# Nanobody swaps against human complement C8 gamma

The target was the gamma chain of human complement component C8, a lipocalin subunit of the membrane attack complex. The site lay mostly on its beta strands, with contributions from a helix and nearby loops, and mixed hydrophobic and charged side chains.

Target sequence: QKPQRPRRPASPISTIQPKANFDAQQFAGTWLLVAVGSACRFLQEQGHRAEATTLHVAPQGTAMAVSTFRKLDGICWQVRQLYGDTGVLGRFLLQARDARGAVHVVVAETDYQSFAVLYLERAGQLSVKLYARSLPVSDSVLSGFEQRVQEAHLTEDQIFYFPKYGFCEAADQFHVLDEVRR

Starting nanobody: QVQLVESGGGLVQPGGSLRLSCAASGFTVSDYYMTWVRQAPGKGPEWIAVIDDDGDTDRTDSTKGRFTISRDNAKNTLYLQMTSLKPEDTALYYCAKLDLIAFELLIYYRGPGTQVTVSS

The two are predicted to dock like this:
């Protein structure tokens, strides 16, 4: 047997398979953020400040224009992002404007009409998000999400459930963060 | 560590002017979306002016034409130039750095603020 080189850890998101034949047109429209599984230390420390969050998806060629809406101190803010095409259906690259680097995104599971499970990774840290078209979410969808969080080596204490009311879907021009501008 | 320290507040007569400063450390001001927020006694915070990382600015209707946000990148400092001050502008003013934590939370870091009091 020949000796092996020390291996570098594979990127965790590289092992996540995207939704087969992902269809951005069916994915388009409004989603409500239900929960996030993440080991992010700041989220663990600040997760009590979570606000109800709406996601709006619009296909843009092979990319997806994605806006999130949430209140900050009672005022609706919009964060505009672009999920850039990677050449693999259901896999996207989100270039953030700050120095923390790019975010890899995989739409892993969705029926397009009720729920979606997304994986996101920055700097080797994997997070799992559950979105729904409407609330409440079925027990089977919640259980499936929690199983995926466990499979991602996250604990129940690392699941952050977002508020179920207080959504907003429109921000004025003064309350837009545009992360896609150069 | 992120630190923001406001200064330049004080007592001023109606119609007067003040320039507020916000000295930043632990990050580069020009890399982030920066804002000025005010809070009058017994009221919620009011977002009044913003400057993005490209230097583009905006402000709320309530301060239209009277308040201007700017920055000095060499001093890592944010400014709020206030003119034509009214008693209704009396508030604690603070600057804030907006940050999207783990793409799940939009939060800000802010300083202790500087008091502006407009009275005759």
């Amino acid at each position: 047997q020949k000796p092996q080189r020390p291996r570098r850890p594979a990127s965790p998101i590289s092992t996540i398979q995207p939704k087969a034949n992902f269809d951005a047109q069916q994915f388009a429209g409004t989603w409500l953020l239900v929960a996030v599984g993440s080991a992010c230390r700041f989220l663990q420390e600040q997760g009590h400040r979570a606000e109800a969050t709406t996601l709006h998806v619009a296909p843009q060629g092979t990319a997806m224009a994605v806006s999130t809406f949430r209140k900050l101190d009672g005022i609706c803010w919009q964060v505009r992002q672009l999920y850039g095409d990677t050449g693999v259906l259901g896999r996207f690259l989100l270039q953030a404007r700050d120095a923390r680097g790019a975010v890899h995104v995989v739409v892993a599971e969705t029926d397009y009409q009720s729920f979606a499970v997304l994986y996101l990774e920055r700097a080797g840290q994997l997070s799992v998000k559950l979105y729904a078209r409407s609330l409440p979410v079925s027990d089977s969808v919640l259980s499936g999400f929690e199983q995926r969080v466990q499979e991602a080596h996250l604990t129940e204490d690392q699941i952050f459930y977002f508020p179920k009311y207080g959504f907003c879907e429109a921000a004025d021009q003064f309350h837009v963060l545009d992360e896609v501008r150069r | 560590q992120v630190q923001l320290v406001e200064s330049g507040g004080g007592l001023v007569q109606p119609g007067g002017s003040l320039r507020l400063s916000c000295a930043a450390s632990g990050f580069t001001v020009s890399d982030y979306y920066m804002t000025w927020v005010r809070q009058a006694p017994g009221k919620g915070p009011e977002w009044i002016a913003v400057i993005d990382d490209d230097g583009d600015t905006d402000r709320t209707d309530s301060t239209k034409g009277r308040f201007t946000i700017s920055r000095d990148n060499a001093k890592n400092t944010l400014y709020l130039q206030m003119t034509s001050l009214k008693p209704e502008d009396t508030a604690l003013y603070y600057c804030a750095k907006l940050d999207l934590i783990a793409f799940e939370l939009l939060i800000y870091y802010r300083g202790p603020g500087t008091q502006v009091t407009v009275s005759s």

All structures and binding outcomes here were computed, and none was measured. Numbering runs sequentially along each chain, without an antibody scheme. Each candidate was made from, and compared with, the working design, meaning the best one so far.

## Candidate 1: D53T/L100F/F103G

D53T/L100F/F103G scored below the starting design. Binder D53 in CDR2 had formed a salt bridge with target R97. In CDR3, L100 had made a backbone hydrogen bond to target R100, and F103 had rested against target L94, A96, V103 and R122. The candidate could not be placed reliably, so the lost charge and ring were only possible causes.

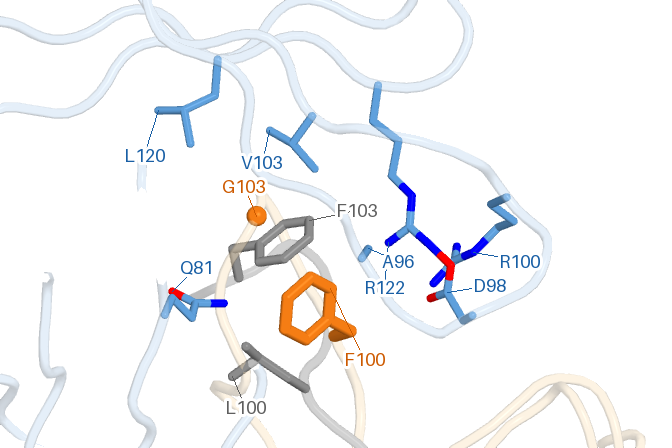
F103G and L100F near target R100, V103 and R122, with old side chains gray, new ones orange and target residues blue. Throughout, dashed lines are the polar contacts of just the one model drawn; the text follows the consensus of the predictions, so the two can differ.

## Candidate 2: Y108M

Predicted affinity was higher with Y108M, which entered the working design. The CDR3 tyrosine had contacted target L72 and D73 and hydrogen bonded to the latter, whereas methionine only grazed them. Elsewhere, binder E104 gained a salt bridge to target R70, and binder A102 reached target L43. The benefit may have come from the rest of the loop settling differently.

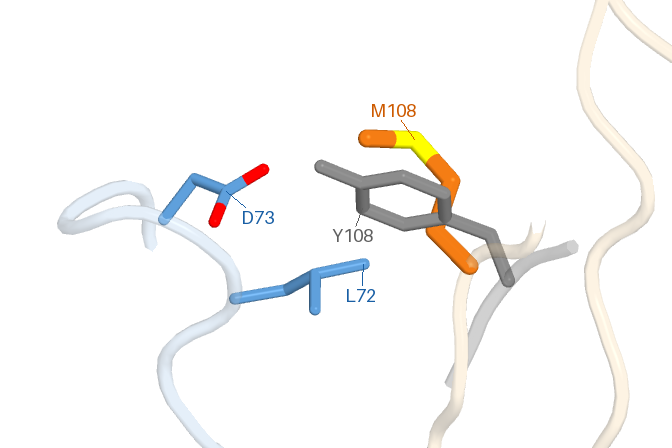
Y108M beside target L72 and D73.

## Candidate 3: D52E/D53N/L100Y/E104Q

D52E/D53N/L100Y/E104Q reduced predicted binding. In a different pose, binder E52 gained salt bridges to target R100 and R122, but N53 lost the bridge to target R97 and Y100 left target V79. Binder E104 in CDR3 had paired with target R70 and K129; neutral glutamine instead hydrogen bonded to target T68, Q81 and Y83. Neutralizing acids may have hurt, though no swap was isolated.

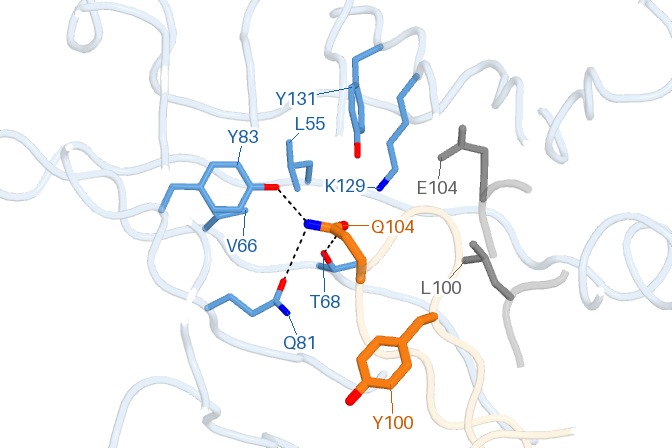
E104Q and L100Y near target T68, Q81, Y83 and K129, with the old binder overlaid on the new pose.

## Candidate 4: I107W

I107W scored below the working design. The CDR3 isoleucine had lain against target F42 and R49, and tryptophan added target Q46 and A50. However, the pose shifted, breaking the bridge from binder D53 to target R97 and taking binder A102 off target C40 and L43. Accommodating the large ring probably cost more than it returned.

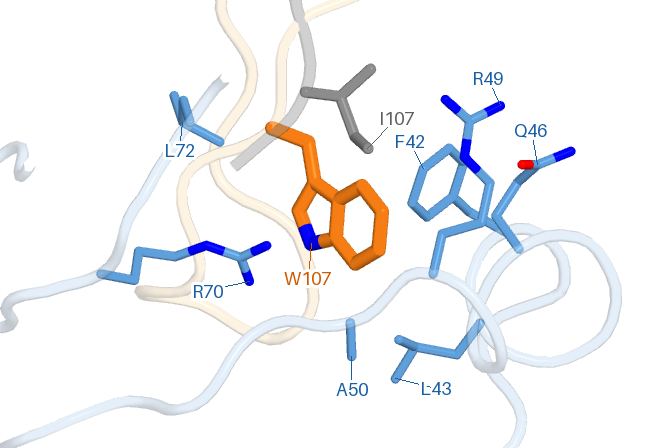
I107W among target F42, Q46, R49 and A50.

## Candidate 5: L98V/D99E/E104D/I107L

Predicted affinity was lower for L98V/D99E/E104D/I107L, all in CDR3. In a shifted pose, the shorter V98 lost target W77 and only brushed target L177, while E99 lost the salt bridge to target R100. Binder D104 still bridged to target K129 but not R70, and L107 kept target F42 but not R49. Any of these losses could have contributed.

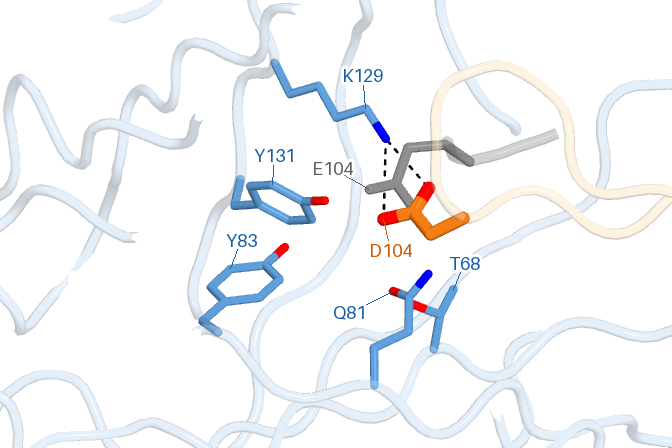
E104D near target T68, K129 and Y131, with the old binder overlaid on the new pose.

## Candidate 6: L105F

With L105F, predicted binding was reduced. This CDR3 leucine had touched target F42, L43, Q46, R49 and A50. Phenylalanine retained target L43 and A50 and reached F162, while binder F103, E104 and I107 each gave up some packing. The ring may have unsettled its neighbors, outweighing new polar contacts outside the loop.

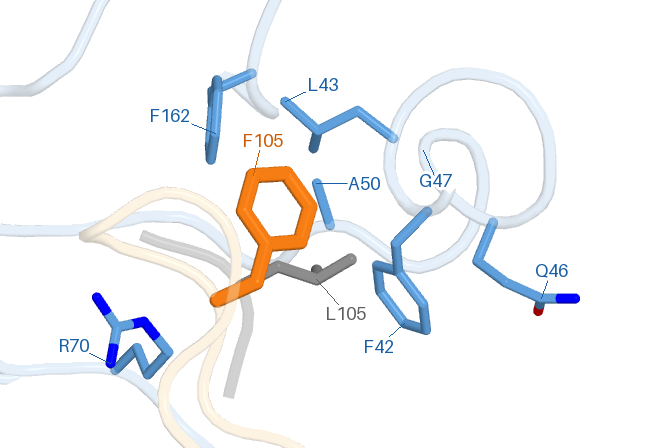
L105F among target F42, L43, A50 and F162.

## Candidate 7: D53T/D99P/A102G/F103G

The D53T/D99P/A102G/F103G candidate scored below the working design. Its pose changed, and binder positions 53 and 99 lost their salt bridges to target R97 and R100. Binder G102 left target C40 and L43, while G103 traded packing against target V103, L120, R122 and S127 for a backbone hydrogen bond to target Q81. Adjacent glycines may also have made CDR3 too flexible.

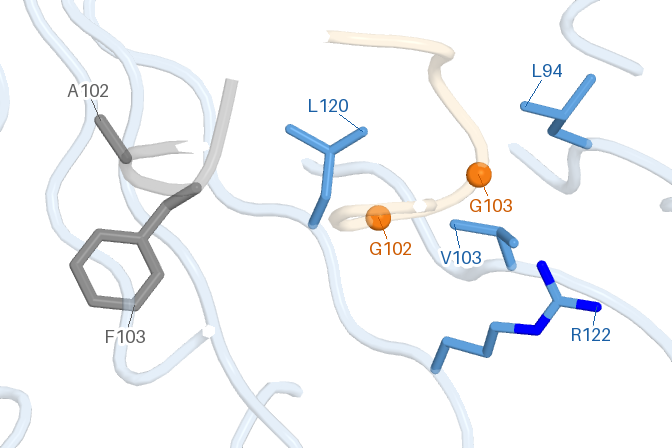
F103G and A102G near target V103, L120 and R122, with the old binder overlaid on the new pose.

## Candidate 8: A102G/E104D/L106F/I107R

Predicted affinity was far lower with A102G/E104D/L106F/I107R. Binder L106 had sat against target R70, L72 and W77, and binder I107 against target F42 and R49. No dependable pose emerged to explain the drop. Crowding at 106, charge repulsion at 107 and shorter reach at 102 and 104 were all possible.

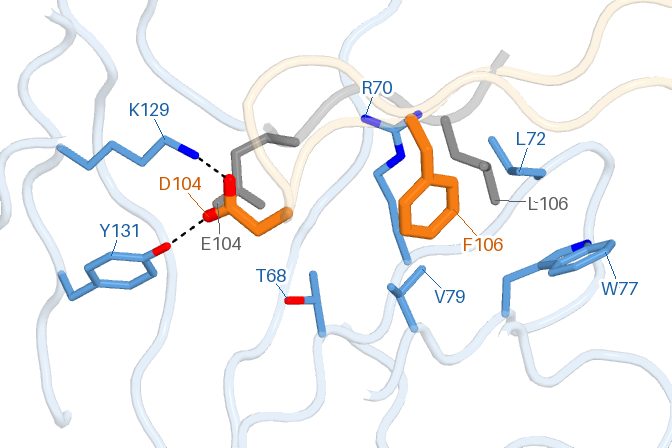
E104D and L106F with target R70, L72, W77 and K129.

## Candidate 9: L106I

L106I alone scored far below the working design. Leucine's CDR3 contacts with target R70, L72 and W77 gave way to a complex that could not be modelled with confidence. Isoleucine has the same size but branches nearer the backbone, suggesting that exact shape mattered in this version of the loop.

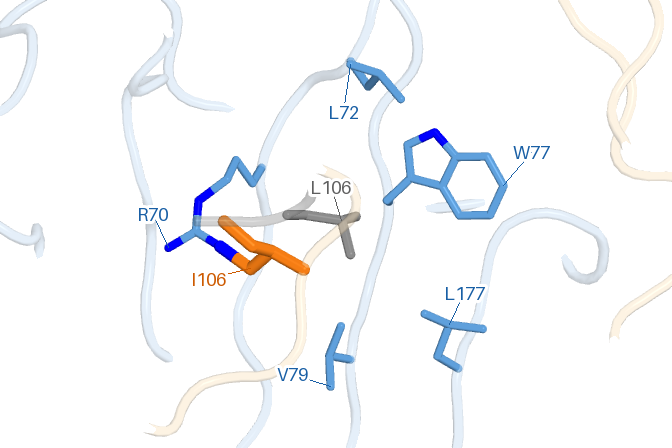
L106I among target R70, L72, W77 and V79.

## Candidate 10: D99E

D99E left predicted binding essentially unchanged and was not kept. Aspartate had bridged to target R100, whereas the longer glutamate lay against target F42 in a different pose. That salt bridge therefore appeared replaceable.

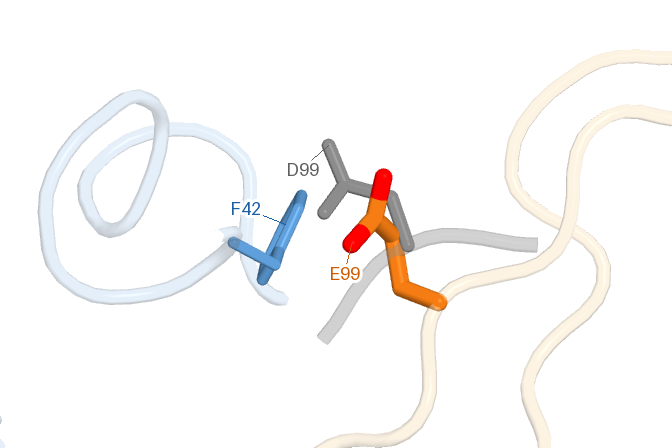
D99E beside target F42, with the old binder overlaid on the new pose.

## Candidate 11: E104F

E104F gave lower predicted affinity. Glutamate had formed salt bridges with target R70 and K129 and a hydrogen bond to target Y131. Phenylalanine nestled against target V36, S38, L43, K129 and F162 but could not replace those polar bonds, and binder D53 also lost its bridge to target R97. Pairing the charge here seemed more valuable than adding hydrophobic surface.

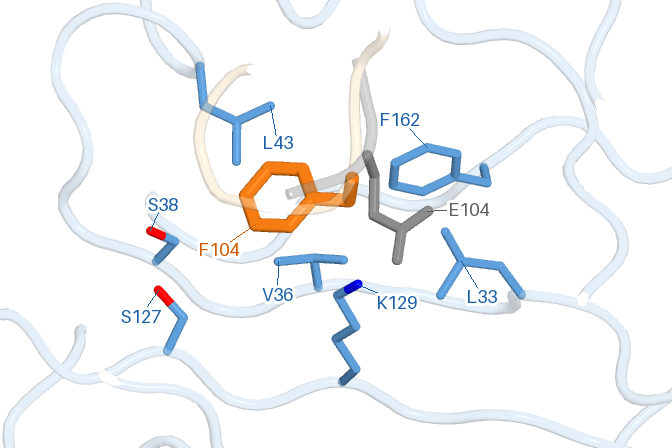
E104F among target V36, L43, K129 and F162.

## Candidate 12: D31K/E104W/I107L

Predicted binding was reduced by D31K/E104W/I107L. Binder D31 in CDR1 had skimmed target D98 and A99; in the new pose, lysine sat near target R41, a potentially repulsive pairing. Binder W104 touched target L33, L120 and K129 without salt bridges, and position 107 moved from target F42 and R49 to W77 and L177. Poorer charge matching was a plausible cause.

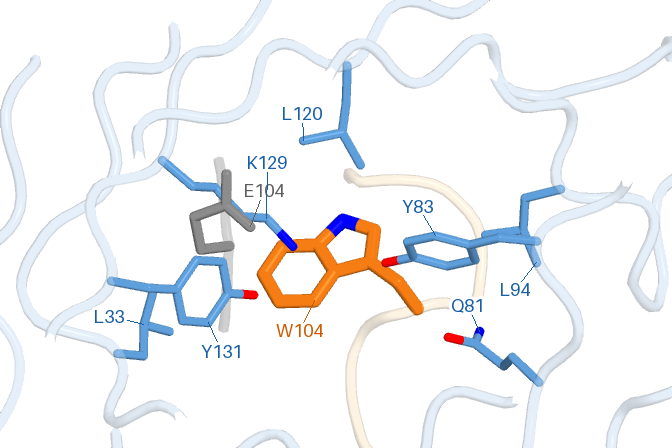
E104W near target L33, L120 and K129, with the old binder overlaid on the new pose.

## Candidate 13: D31L

D31L scored about level with the working design and was not adopted. Both side chains made only glancing contact around target D98 and A99, so this peripheral position probably contributed little with either.

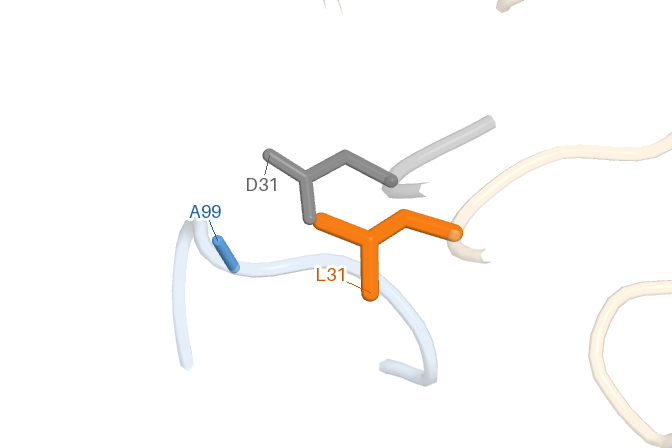
D31L beside target A99.

## Candidate 14: D52N/F103Y/E104D

D52N/F103Y/E104D improved predicted binding and became the working design. Binder Y103 preserved the ring's contacts with target V103, L120 and R122, adding a backbone hydrogen bond to target Q81 and a hydrogen bond to the backbone of target Q125. Binder D104 held only the salt bridge to target K129, and position 52 lost its faint contact with target R97. The added hydrogen bonds may have helped, but tyrosine was never tested alone.

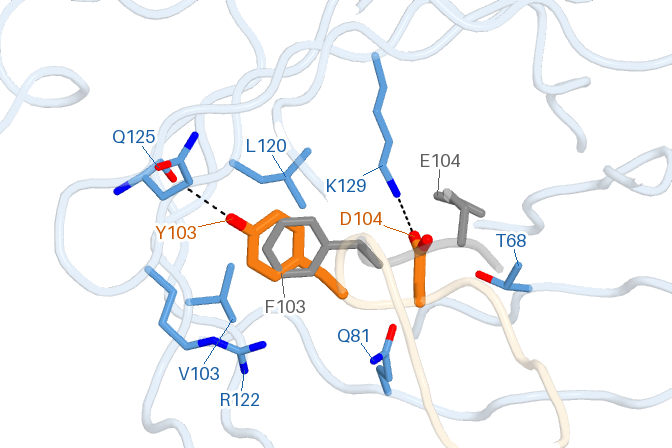
F103Y and E104D with target Q81, R122, Q125 and K129.

## Candidate 15: L105F

On the updated working design, L105F lowered predicted affinity. Leucine now rested on target F162, which phenylalanine exchanged for target L43, A50 and R70. Binder I101 lost target L43, and binder A102 lost its backbone hydrogen bond to target K129. As before, the ring seemed to disturb nearby loop contacts.

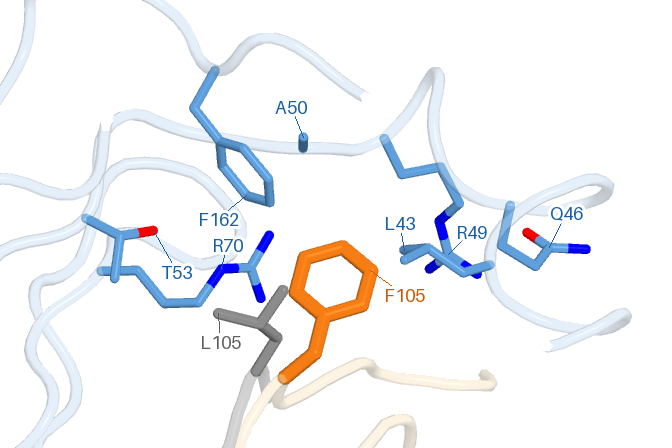
L105F among target L43, A50, R70 and F162.

## Candidate 16: L105F/L106V/I107W

Predicted binding was about unchanged with L105F/L106V/I107W, so the working design stayed. Binder V106 kept target W77 and reached L177, but lost target L72, V79 and the backbone hydrogen bond to R70. The flanking rings spread further, F105 adding target F42, L43 and R70, and W107 adding target Q46 and L72. Each ring had been unfavorable alone, so the smaller valine may have made room for them.

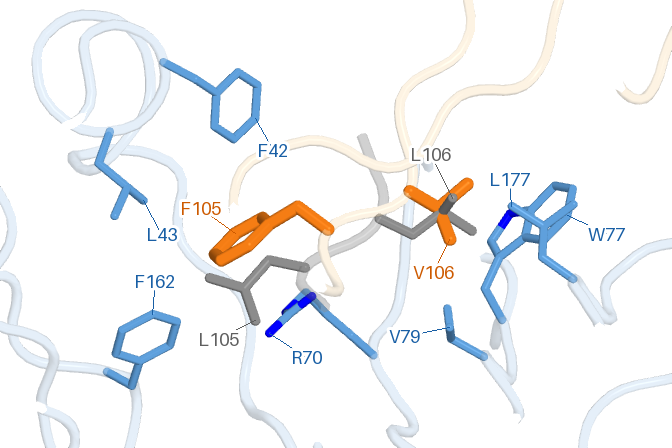
L106V and L105F with target F42, R70, W77 and L177.

## Candidate 17: T57D/I101L/A102F/M108Y

T57D/I101L/A102F/M108Y scored slightly above the working design and was kept. Where binder A102 had made a backbone hydrogen bond to target K129, phenylalanine lay across target V36, S38, C40, L43, S127 and K129. Binder Y108 restored its hydrogen bond to target D73, L101 kept target F42 but lost L43, and CDR2 position 57 still had no stable contact. The new packing may have helped, though the small gain could not be assigned to one swap.

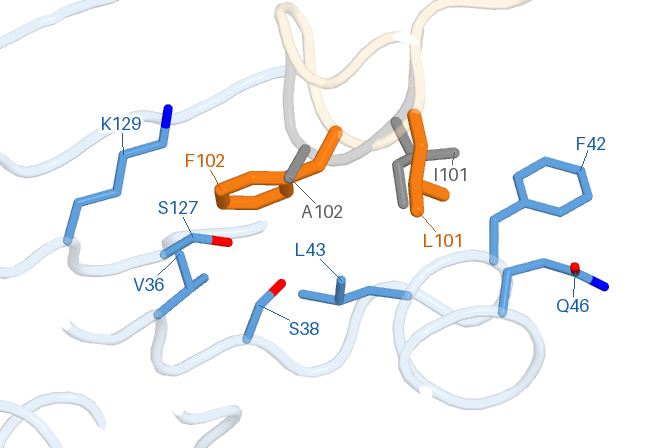
A102F and I101L with target V36, F42, L43 and K129.

## Final design: D52N/T57D/I101L/A102F/F103Y/E104D

Candidate 17 was the best overall and scored far above the start, with a moderately confident predicted interface. Binder position 108 had returned to its original tyrosine.

Final sequence: QVQLVESGGGLVQPGGSLRLSCAASGFTVSDYYMTWVRQAPGKGPEWIAVINDDGDDDRTDSTKGRFTISRDNAKNTLYLQMTSLKPEDTALYYCAKLDLLFYDLLIYYRGPGTQVTVSS

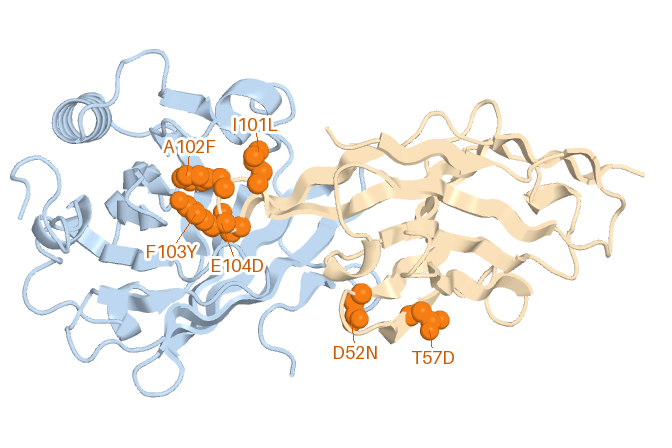
The final complex, with the target pale blue, the binder pale orange and side chains differing from the start as orange spheres.

## What the target wanted from a binder

The predictions favored a largely hydrophobic CDR3 with an acid at 104 facing target K129. Glutamate and aspartate both served, depending on context, while every candidate with a neutral residue there scored lower. They also favored an aromatic ring at 103 against target V103, L120 and R122, leucine at 105 near target F162, and leucine at 106 against target L72 and W77. Phenylalanine fitted at 102, although only tested in combination, and either methionine or tyrosine could occupy 108.

Outside CDR3, the final model placed framework W47 on target L72, I75 and W77, and CDR1 Y33 on target L177; neither was varied. Binder D53 and D54 paired with target R97 and R181, supporting an acidic CDR2.

The predictions disfavored isoleucine at 106, a lone swap to phenylalanine at 105 or tryptophan at 107, and combinations that put glycine at 102 or 103 or removed the acid at 53. Extra bulk at 105 and 107 was tolerated only alongside valine at 106, and brought no predicted gain.